User: A phenylalanine on a surface loop stands out at this site, on the C-terminal domain of a Paenibacillus beta-galactosidase.

The target sequence is: MQSRLPAGVTAQLRTDGDSDYVFLLNFSGAVARVELDQNGYVDVESGKVVTGQVELPVNGAYILRRNANTVQK

The starting antibody Fv is: VH: QVQLVQSGAEVRKPGASTKVSCKASGYTSLYDLTHWVRQAPGQGLEWMGIIVLLDVPATYAQKLQGRVTMTRDTSTSTVYMELSSLRSEDTAVYYCARTPPRSSYHFSIFAYWGQGTLVTVSS VL: QSVLTQPSSVSGTPGQRVTISCSGSSSNIGGYYVNWYQQLPGTAPKLLIYGNNKRPSGVPDRFSGSKSGTSASLAISGLQSEDEADYYCAALDSSLKAAVFGGGTKLTVL

In silico complex, binder last:
Amino acid sequence: MQSRLPAGVTAQLRTDGDSDYVFLLNFSGAVARVELDQNGYVDVESGKVVTGQVELPVNGAYILRRNANTVQK
Amino acid sequence: QVQLVQSGAEVRKPGASTKVSCKASGYTSLYDLTHWVRQAPGQGLEWMGIIVLLDVPATYAQKLQGRVTMTRDTSTSTVYMELSSLRSEDTAVYYCARTPPRSSYHFSIFAYWGQGTLVTVSS
Amino acid sequence: QSVLTQPSSVSGTPGQRVTISCSGSSSNIGGYYVNWYQQLPGTAPKLLIYGNNKRPSGVPDRFSGSKSGTSASLAISGLQSEDEADYYCAALDSSLKAAVFGGGTKLTVL
């Protein structure tokens, strides 16, 4: 996720063993498009499934949840 | 409306740590975004970082990375800011501030502020 | 040293119009919304202007904000004694990946 971020966007990843959470902050002065590294993400605020890309508005934040892949590498 | 109540003033020695709490009352949500901002005596405002009540890692100001840790207790709607390896220049009033409700897309707006917590670092 | 530049002080008399400038760069004000905060003596800051020029509920319309290029301005018309406070501009900064503030402006009402 980190290496795929547009300039000015930050990502923080947390796993709790059942779910993974990604906290995206758009510090850039423009709408930012973030490529998702897998399927299965849900925007936790809206409950909507998101796939492919998410679009962060100017001054925007997203919190995404997915089922955890806790045994991966 | 949201009220933010912070823990009381503290006096610490250089090299110690301080941990300030910020409890929200009224409407709260796991998705609420809380900033920490400090103000040294007679100085301006300095952003320290942002945390959400949901258990995800906080984002910290680069100059404080490694000394600051922000945590939360979702059951009490409380967030915490801990600053370690204290120096005299860390003497400041520490504020928590929250974005407007349902505004996760506009996280830069500090709509509600706690009363502030004075942390004094002296030997 | 603050990232955004404000005058250290401004003054005016009741009824006058004063302005407070805020100068930044393309990495902050040039690309981002500007917010303004009022801090009365001994109190926490309070949101005064957001989104360059919008007033939250309860802020009188004699407070106004504007932005041009990499600079922003807060104007206070009909100055009143209770306006005596410190004023801070703020924006996000893409290089620092942080919120940044001006150094603050002390407004004195004479």

How should I read the trials?

Expert: Nothing here is measured in a lab: structures and outcomes alike are computed predictions. Each trial is compared with the running best, initially the starting design. Antibody residues are labelled heavy or light and numbered sequentially along each chain.

User: What does heavy S108T do?

Expert: Heavy Ser108, in CDR-H3, hydrogen bonds to target Asn59. With threonine, the design is predicted to bind worse, and the model finds no reliable pose. The hydroxyl remains, so the added methyl may crowd this spot.

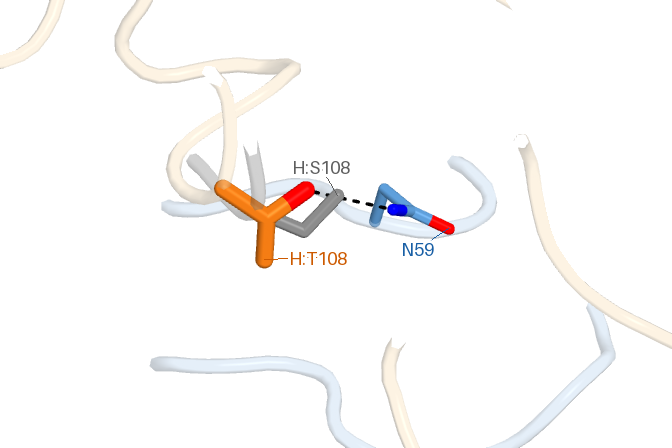
Heavy S108T beside target Asn59, with the old side chain gray, the new one orange and the target's residues blue. Each close-up shows one of several predicted models, with close polar atoms joined by dashes; some don't hold up in repeat predictions, and the text doesn't count them.

User: What about heavy V52G, in CDR-H2?

Expert: Heavy Val52 rests against target Phe23 and Ile63. Predicted affinity falls sharply, and the complex is too uncertain to read. Glycine probably leaves a gap over these hydrophobic strand residues and loosens the loop.

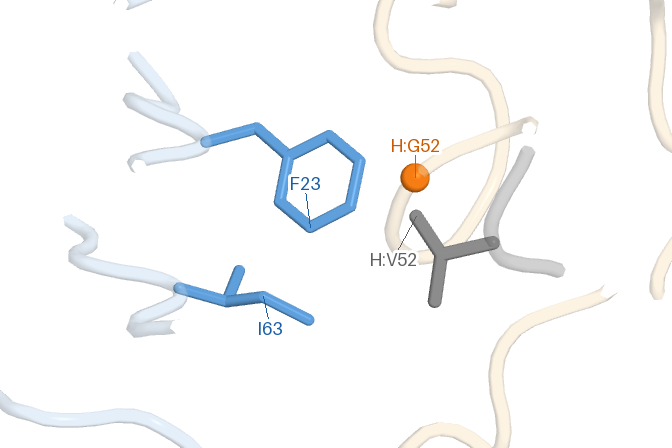
Heavy V52G, overlaid on the earlier pose, with target Phe23 and Ile63.

User: And light D93M?

Expert: Light Asp93, in CDR-L3, only grazes target Phe27, that prominent phenylalanine. The variant scores far below the running best and has no dependable pose. So faint a contact does not explain the drop; the aspartate may help shape its own loop.

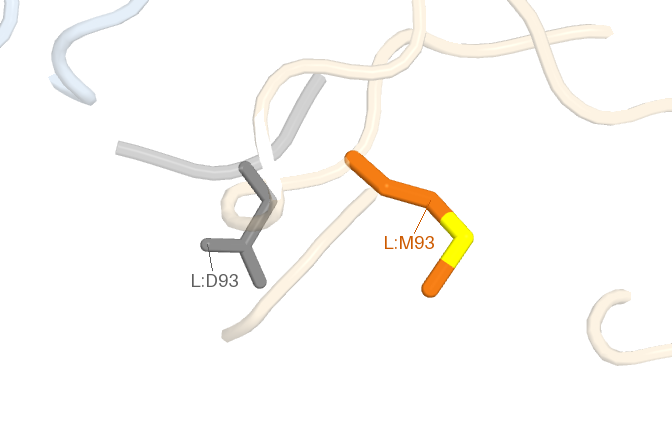
Light D93M, with no target residue near enough to be drawn.

User: How does heavy Y105S fare?

Expert: Heavy Tyr105, in CDR-H3, lies against target Pro57. The design is less likely to bind, by the model, and its placement is uncertain. In this version of the loop, serine may offer nothing to replace the ring's contact.

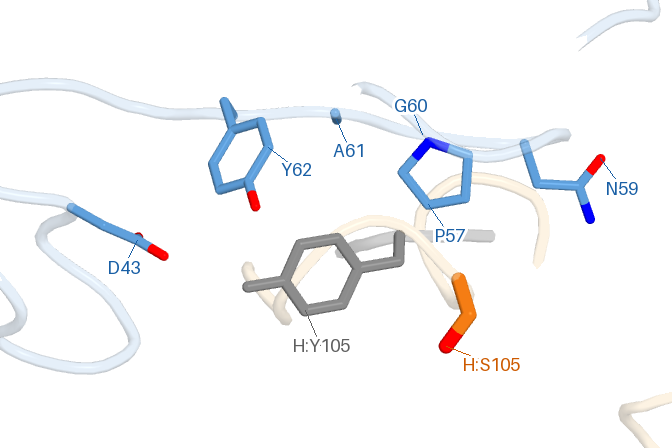
Heavy Y105S with target Asp43, Pro57 and Asn59 to Tyr62.

User: What happens with light G31S?

Expert: Light Gly31, in CDR-L1, brushes target Gly29 and Val58. The serine version is predicted to bind much worse, with no trustworthy structure. Glycine allows backbone angles and close approaches that other residues resist, and this loop may need that freedom.

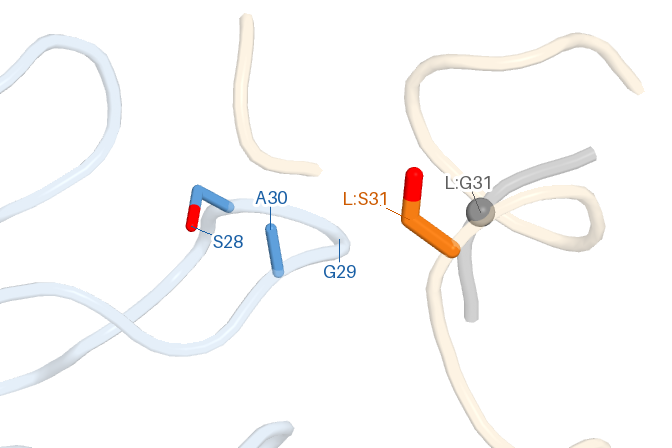
Light G31S, overlaid on the earlier pose, with target Ser28, Gly29 and Ala30.

User: What about heavy F107K?

Expert: Heavy Phe107, in CDR-H3, nestles among target Leu25, Asn26, Phe27, Asn59, Gly60 and Ala61, with a backbone-to-backbone hydrogen bond to Asn59. Predicted affinity falls steeply, and no clear pose emerges. Lysine likely fills this pocket poorly and brings a charge where there is no acidic partner.

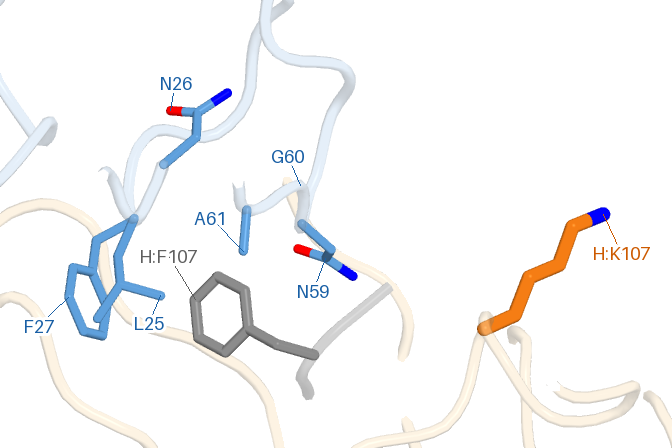
Heavy F107K, overlaid on the earlier pose, with target Leu25 to Phe27 and Asn59 to Ala61.

User: And heavy P57N?

Expert: The heavy chain's Pro57, in CDR-H2, sits on the target strand at Gln12, Leu13 and Arg14. The variant is far less likely to bind, by the model, which cannot place it reliably. Proline probably supplies both a rigid backbone and a compact nonpolar surface, and asparagine offers neither.

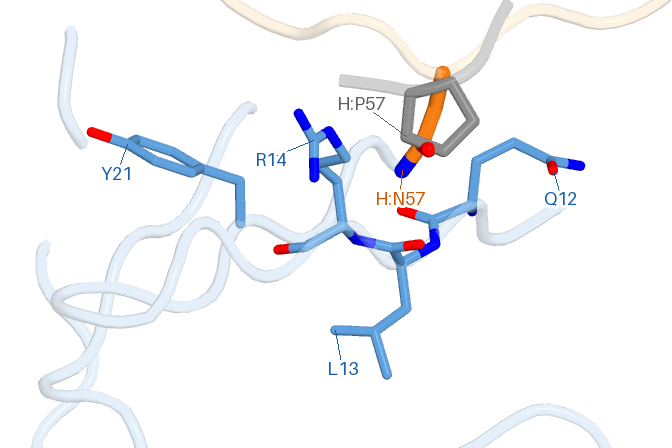
Heavy P57N, overlaid on the earlier pose, with target Gln12, Leu13, Arg14 and Tyr21.

User: What comes of heavy F107I + light A98G?

Expert: Heavy Phe107 fills the pocket just described, while light Ala98, in CDR-L3, skims target Phe27. Together the substitutions score far below the running best, leaving no usable pose. A poorer pocket fit or a floppier light loop could be responsible, and this trial cannot separate them.

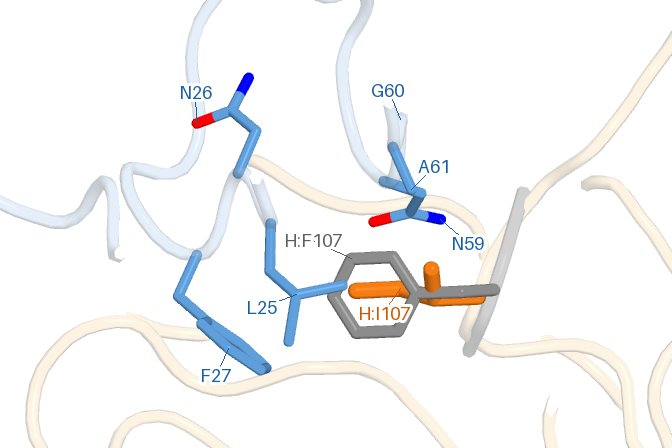
Heavy F107I with target Leu25 to Phe27 and Asn59 to Ala61.

User: What about light A98I alone?

Expert: Light Ala98 has just that marginal contact with target Phe27. The design is predicted to bind much worse, and its arrangement is unresolved. A bulky branched side chain may not fit here, though the contacts cannot confirm it.

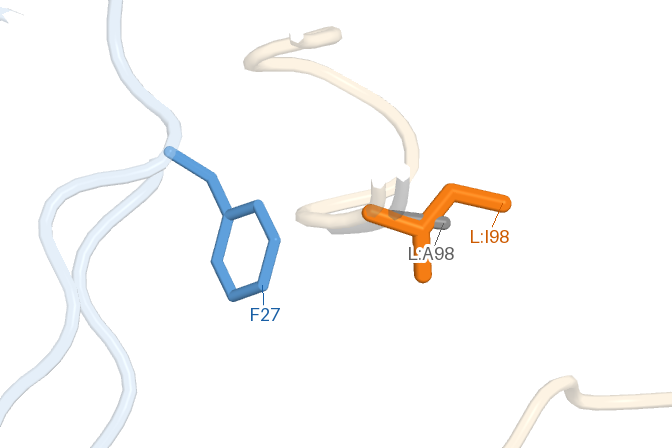
Light A98I, overlaid on the earlier pose, with target Phe27.

User: How about light G31K + S94L?

Expert: Light Gly31 grazes target Gly29 and Val58, and light Ser94, in CDR-L3, faintly touches target Gly8, Phe27 and Ser28. Predicted affinity falls a long way, without a credible pose. Losing the glycine could suffice, given light G31S, but the leucine's share is unknown.

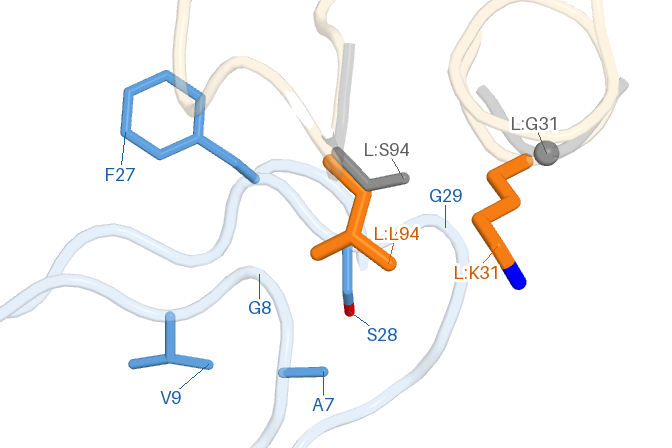
Light G31K + S94L, overlaid on the earlier pose, with target Ala7 to Val9 and Phe27 to Gly29.

User: What does heavy P101Y + Y105G do?

Expert: Both are in CDR-H3, where heavy Pro101 makes no consistent target contact and heavy Tyr105 leans on target Pro57. The pair scores above the running best and takes its place.

Heavy Tyr101 lies across target Asp43, Val44, Glu45, Tyr62 and Ile63, hydrogen bonding to Asp43 and the Ile63 backbone. Heavy Gly105 bonds backbone to backbone with target Ala61. Heavy Ser103 gains hydrogen bonds to target Asp43 and Glu45, and heavy Asp55 to target Arg14, while a few CDR-H1 and CDR-H2 contacts lapse. The tyrosine plausibly adds an anchor while the glycine lets the loop settle, but this trial cannot divide the credit.

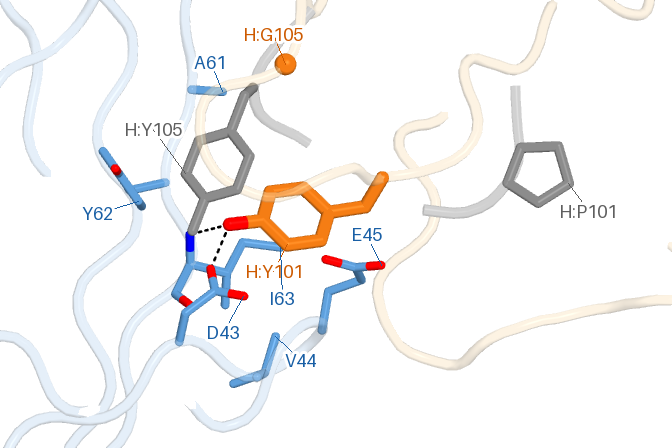
Heavy P101Y + Y105G, with the old binder overlaid on the new pose, beside target Asp43 to Glu45 and Ala61 to Ile63.

User: And light Y32F on that design?

Expert: Light Tyr32, in CDR-L1, covers target Phe27, Ser28 and Gly29 and hydrogen bonds to their backbone. Predicted affinity rises sharply, making this the running best.

Light Phe32 keeps contact with target Phe27 and Gly29 without those bonds. Light Tyr33 gains a backbone hydrogen bond to target Asn59, and heavy Ile50 loses touch with target Leu25. The contacts do not fully explain the gain; perhaps the hydroxyl costs more to bury than its bonds repay.

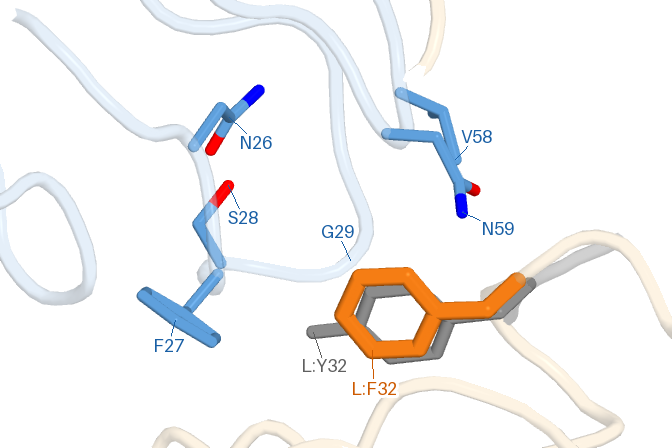
Light Y32F with target Asn26 to Gly29, Val58 and Asn59.

User: What about heavy Y101E + F107I?

Expert: Heavy Tyr101 spans the patch around target Asp43 and Ile63, and heavy Phe107 occupies the pocket by target Leu25. This combination is much less likely to bind, by the model.

Heavy Glu101 makes no lasting contact, perhaps repelled by target Asp43 and Glu45. Heavy Ile107 keeps its backbone bond but no longer reaches target Asn26, Phe27 or Gly60. Heavy Gly105 loses its bond to target Ala61, though heavy Ser104 gains bonds to target Glu45. Either substitution could contribute.

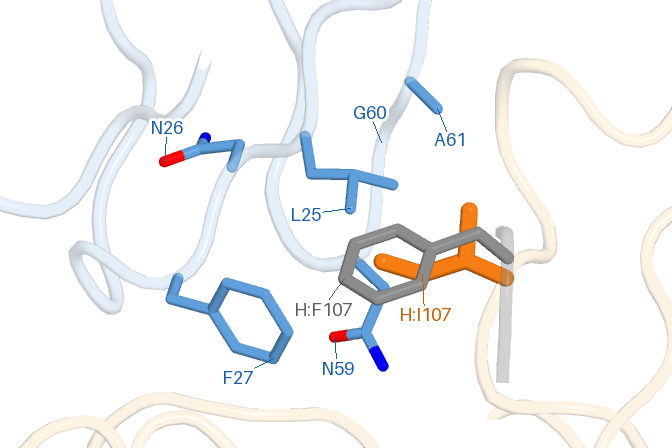
Heavy F107I with target Leu25 to Phe27 and Asn59 to Ala61.

User: How does heavy Y101L compare?

Expert: Heavy Tyr101 combines broad ring contact with hydrogen bonds to target Asp43 and Ile63. Leucine scores below the running best. It touches only target Glu45 and Ile63, and heavy Ser104 loses its hold on target Pro57, Ala61 and Tyr62. Hydrophobic bulk alone seems insufficient without tyrosine's reach and hydroxyl.

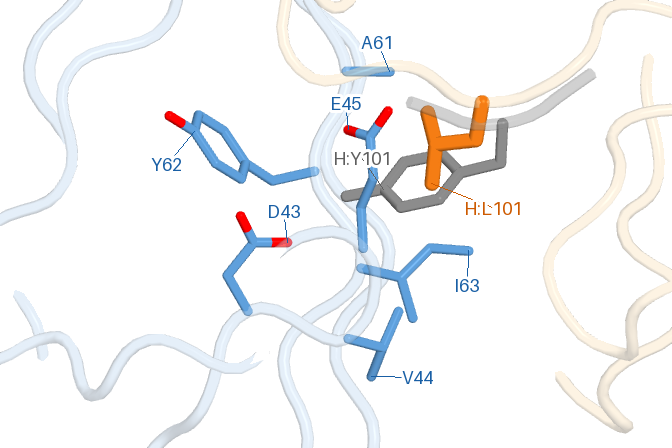
Heavy Y101L with target Asp43 to Glu45 and Ala61 to Ile63.

User: And heavy S104N + G105Y?

Expert: Heavy Ser104 touches target Pro57 and Tyr62, and both it and heavy Gly105 form backbone bonds with target Ala61. Predicted affinity is about unchanged, so the running best stays.

Heavy Asn104 has no consistent contact, heavy Tyr105 just brushes target Asn59, and heavy Ser103 loses its bond to target Glu45. These losses do not explain the level outcome, which suggests the loop tip is adaptable and its glycine not essential.

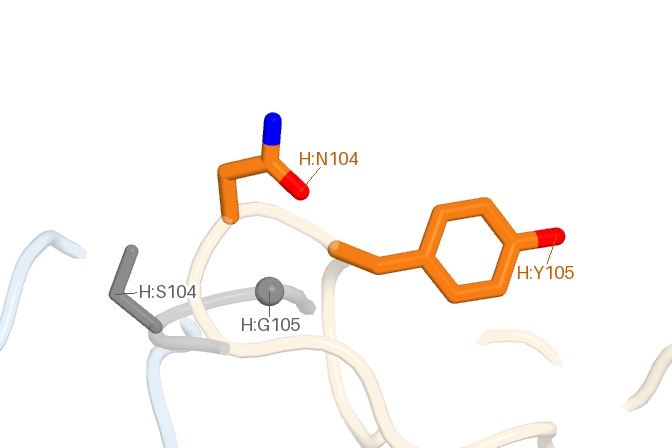
Heavy S104N + G105Y, with the old binder overlaid on the new pose and no target residue near enough to be drawn.

User: What does heavy F107I do by itself?

Expert: Heavy Phe107 touches both sides of its pocket, target Leu25 to Phe27 and Asn59 to Ala61. With isoleucine, the design is predicted to bind far worse.

The backbone bond and most contacts survive, and heavy Val52 regains target Phe23, but contacts with target Asn26 and Gly60 disappear. A flat ring probably fits where a branched chain cannot. This substitution could account for much of the predicted loss in both pairs containing it.

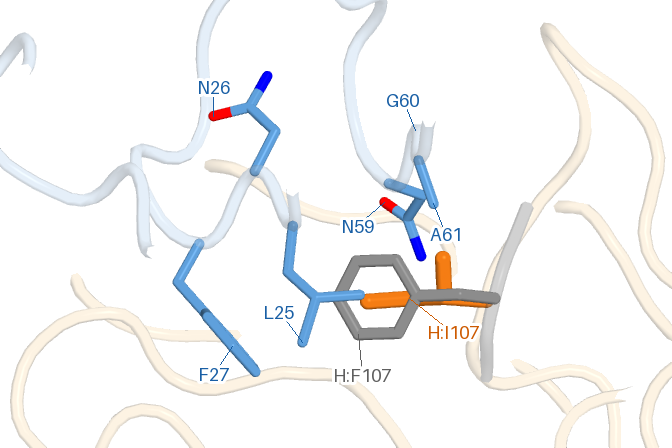
Heavy F107I alone, with target Leu25 to Phe27 and Asn59 to Ala61.

User: What about heavy S108D?

Expert: Heavy Ser108 hydrogen bonds to target Asn59. The aspartate design is more likely to bind, by the model, and becomes the running best.

Heavy Asp108 keeps that bond, light Phe32 now also touches target Asn59, and heavy Val52 meets target Phe23. A carboxylate may accept the amide's hydrogen bond more strongly, without the branch next to the backbone that threonine has.

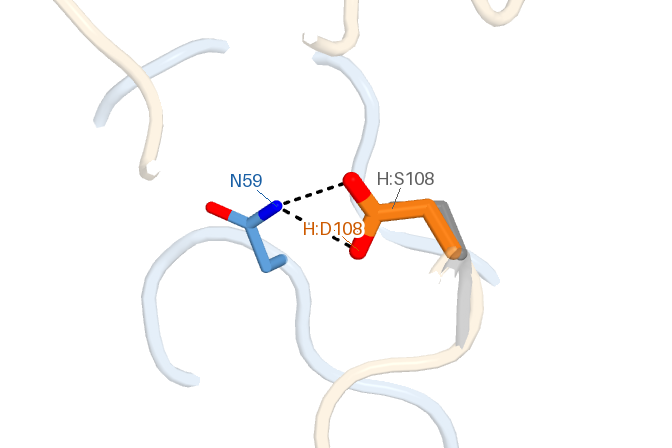
Heavy S108D beside target Asn59.

User: Which design is best overall?

Expert: The one carrying heavy P101Y + Y105G + S108D and light Y32F. It scores far above the start, and its interface is confidently modelled.

Its sequence is: VH: QVQLVQSGAEVRKPGASTKVSCKASGYTSLYDLTHWVRQAPGQGLEWMGIIVLLDVPATYAQKLQGRVTMTRDTSTSTVYMELSSLRSEDTAVYYCARTPYRSSGHFDIFAYWGQGTLVTVSS VL: QSVLTQPSSVSGTPGQRVTISCSGSSSNIGGFYVNWYQQLPGTAPKLLIYGNNKRPSGVPDRFSGSKSGTSASLAISGLQSEDEADYYCAALDSSLKAAVFGGGTKLTVL

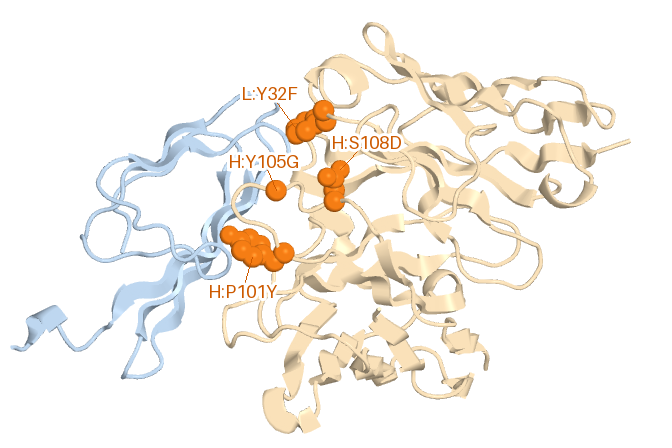
The whole final complex, with the target pale blue, the binder pale orange and side chains that differ from the start as orange spheres.

User: So what does this target want from a binder?

Expert: The predictions favor three aromatic anchors. Heavy Phe107 fills the pocket between target Leu25, Phe27 and Asn59. Heavy Tyr101 offers a ring and a hydroxyl to the patch around target Asp43 and Ile63. Light Phe32 covers target Phe27 and Gly29, where a ring without a hydroxyl is preferred.

Around them, the predictions favor aspartate at heavy 108 for target Asn59, and keeping heavy Val52 and Pro57 against the target's strands. Heavy Asp55 forms a salt bridge with target Arg14, though no trial tests it. Heavy 104 and 105 appear more forgiving, although serine at 105 scores below tyrosine in the starting design.

The predictions argue against lysine or isoleucine at heavy 107, threonine at heavy 108, and leucine or, less certainly, an acid at heavy 101. They also favor leaving light Gly31, Asp93 and Ala98 alone: these hardly touch the target, yet every design that changes one is predicted to bind far worse.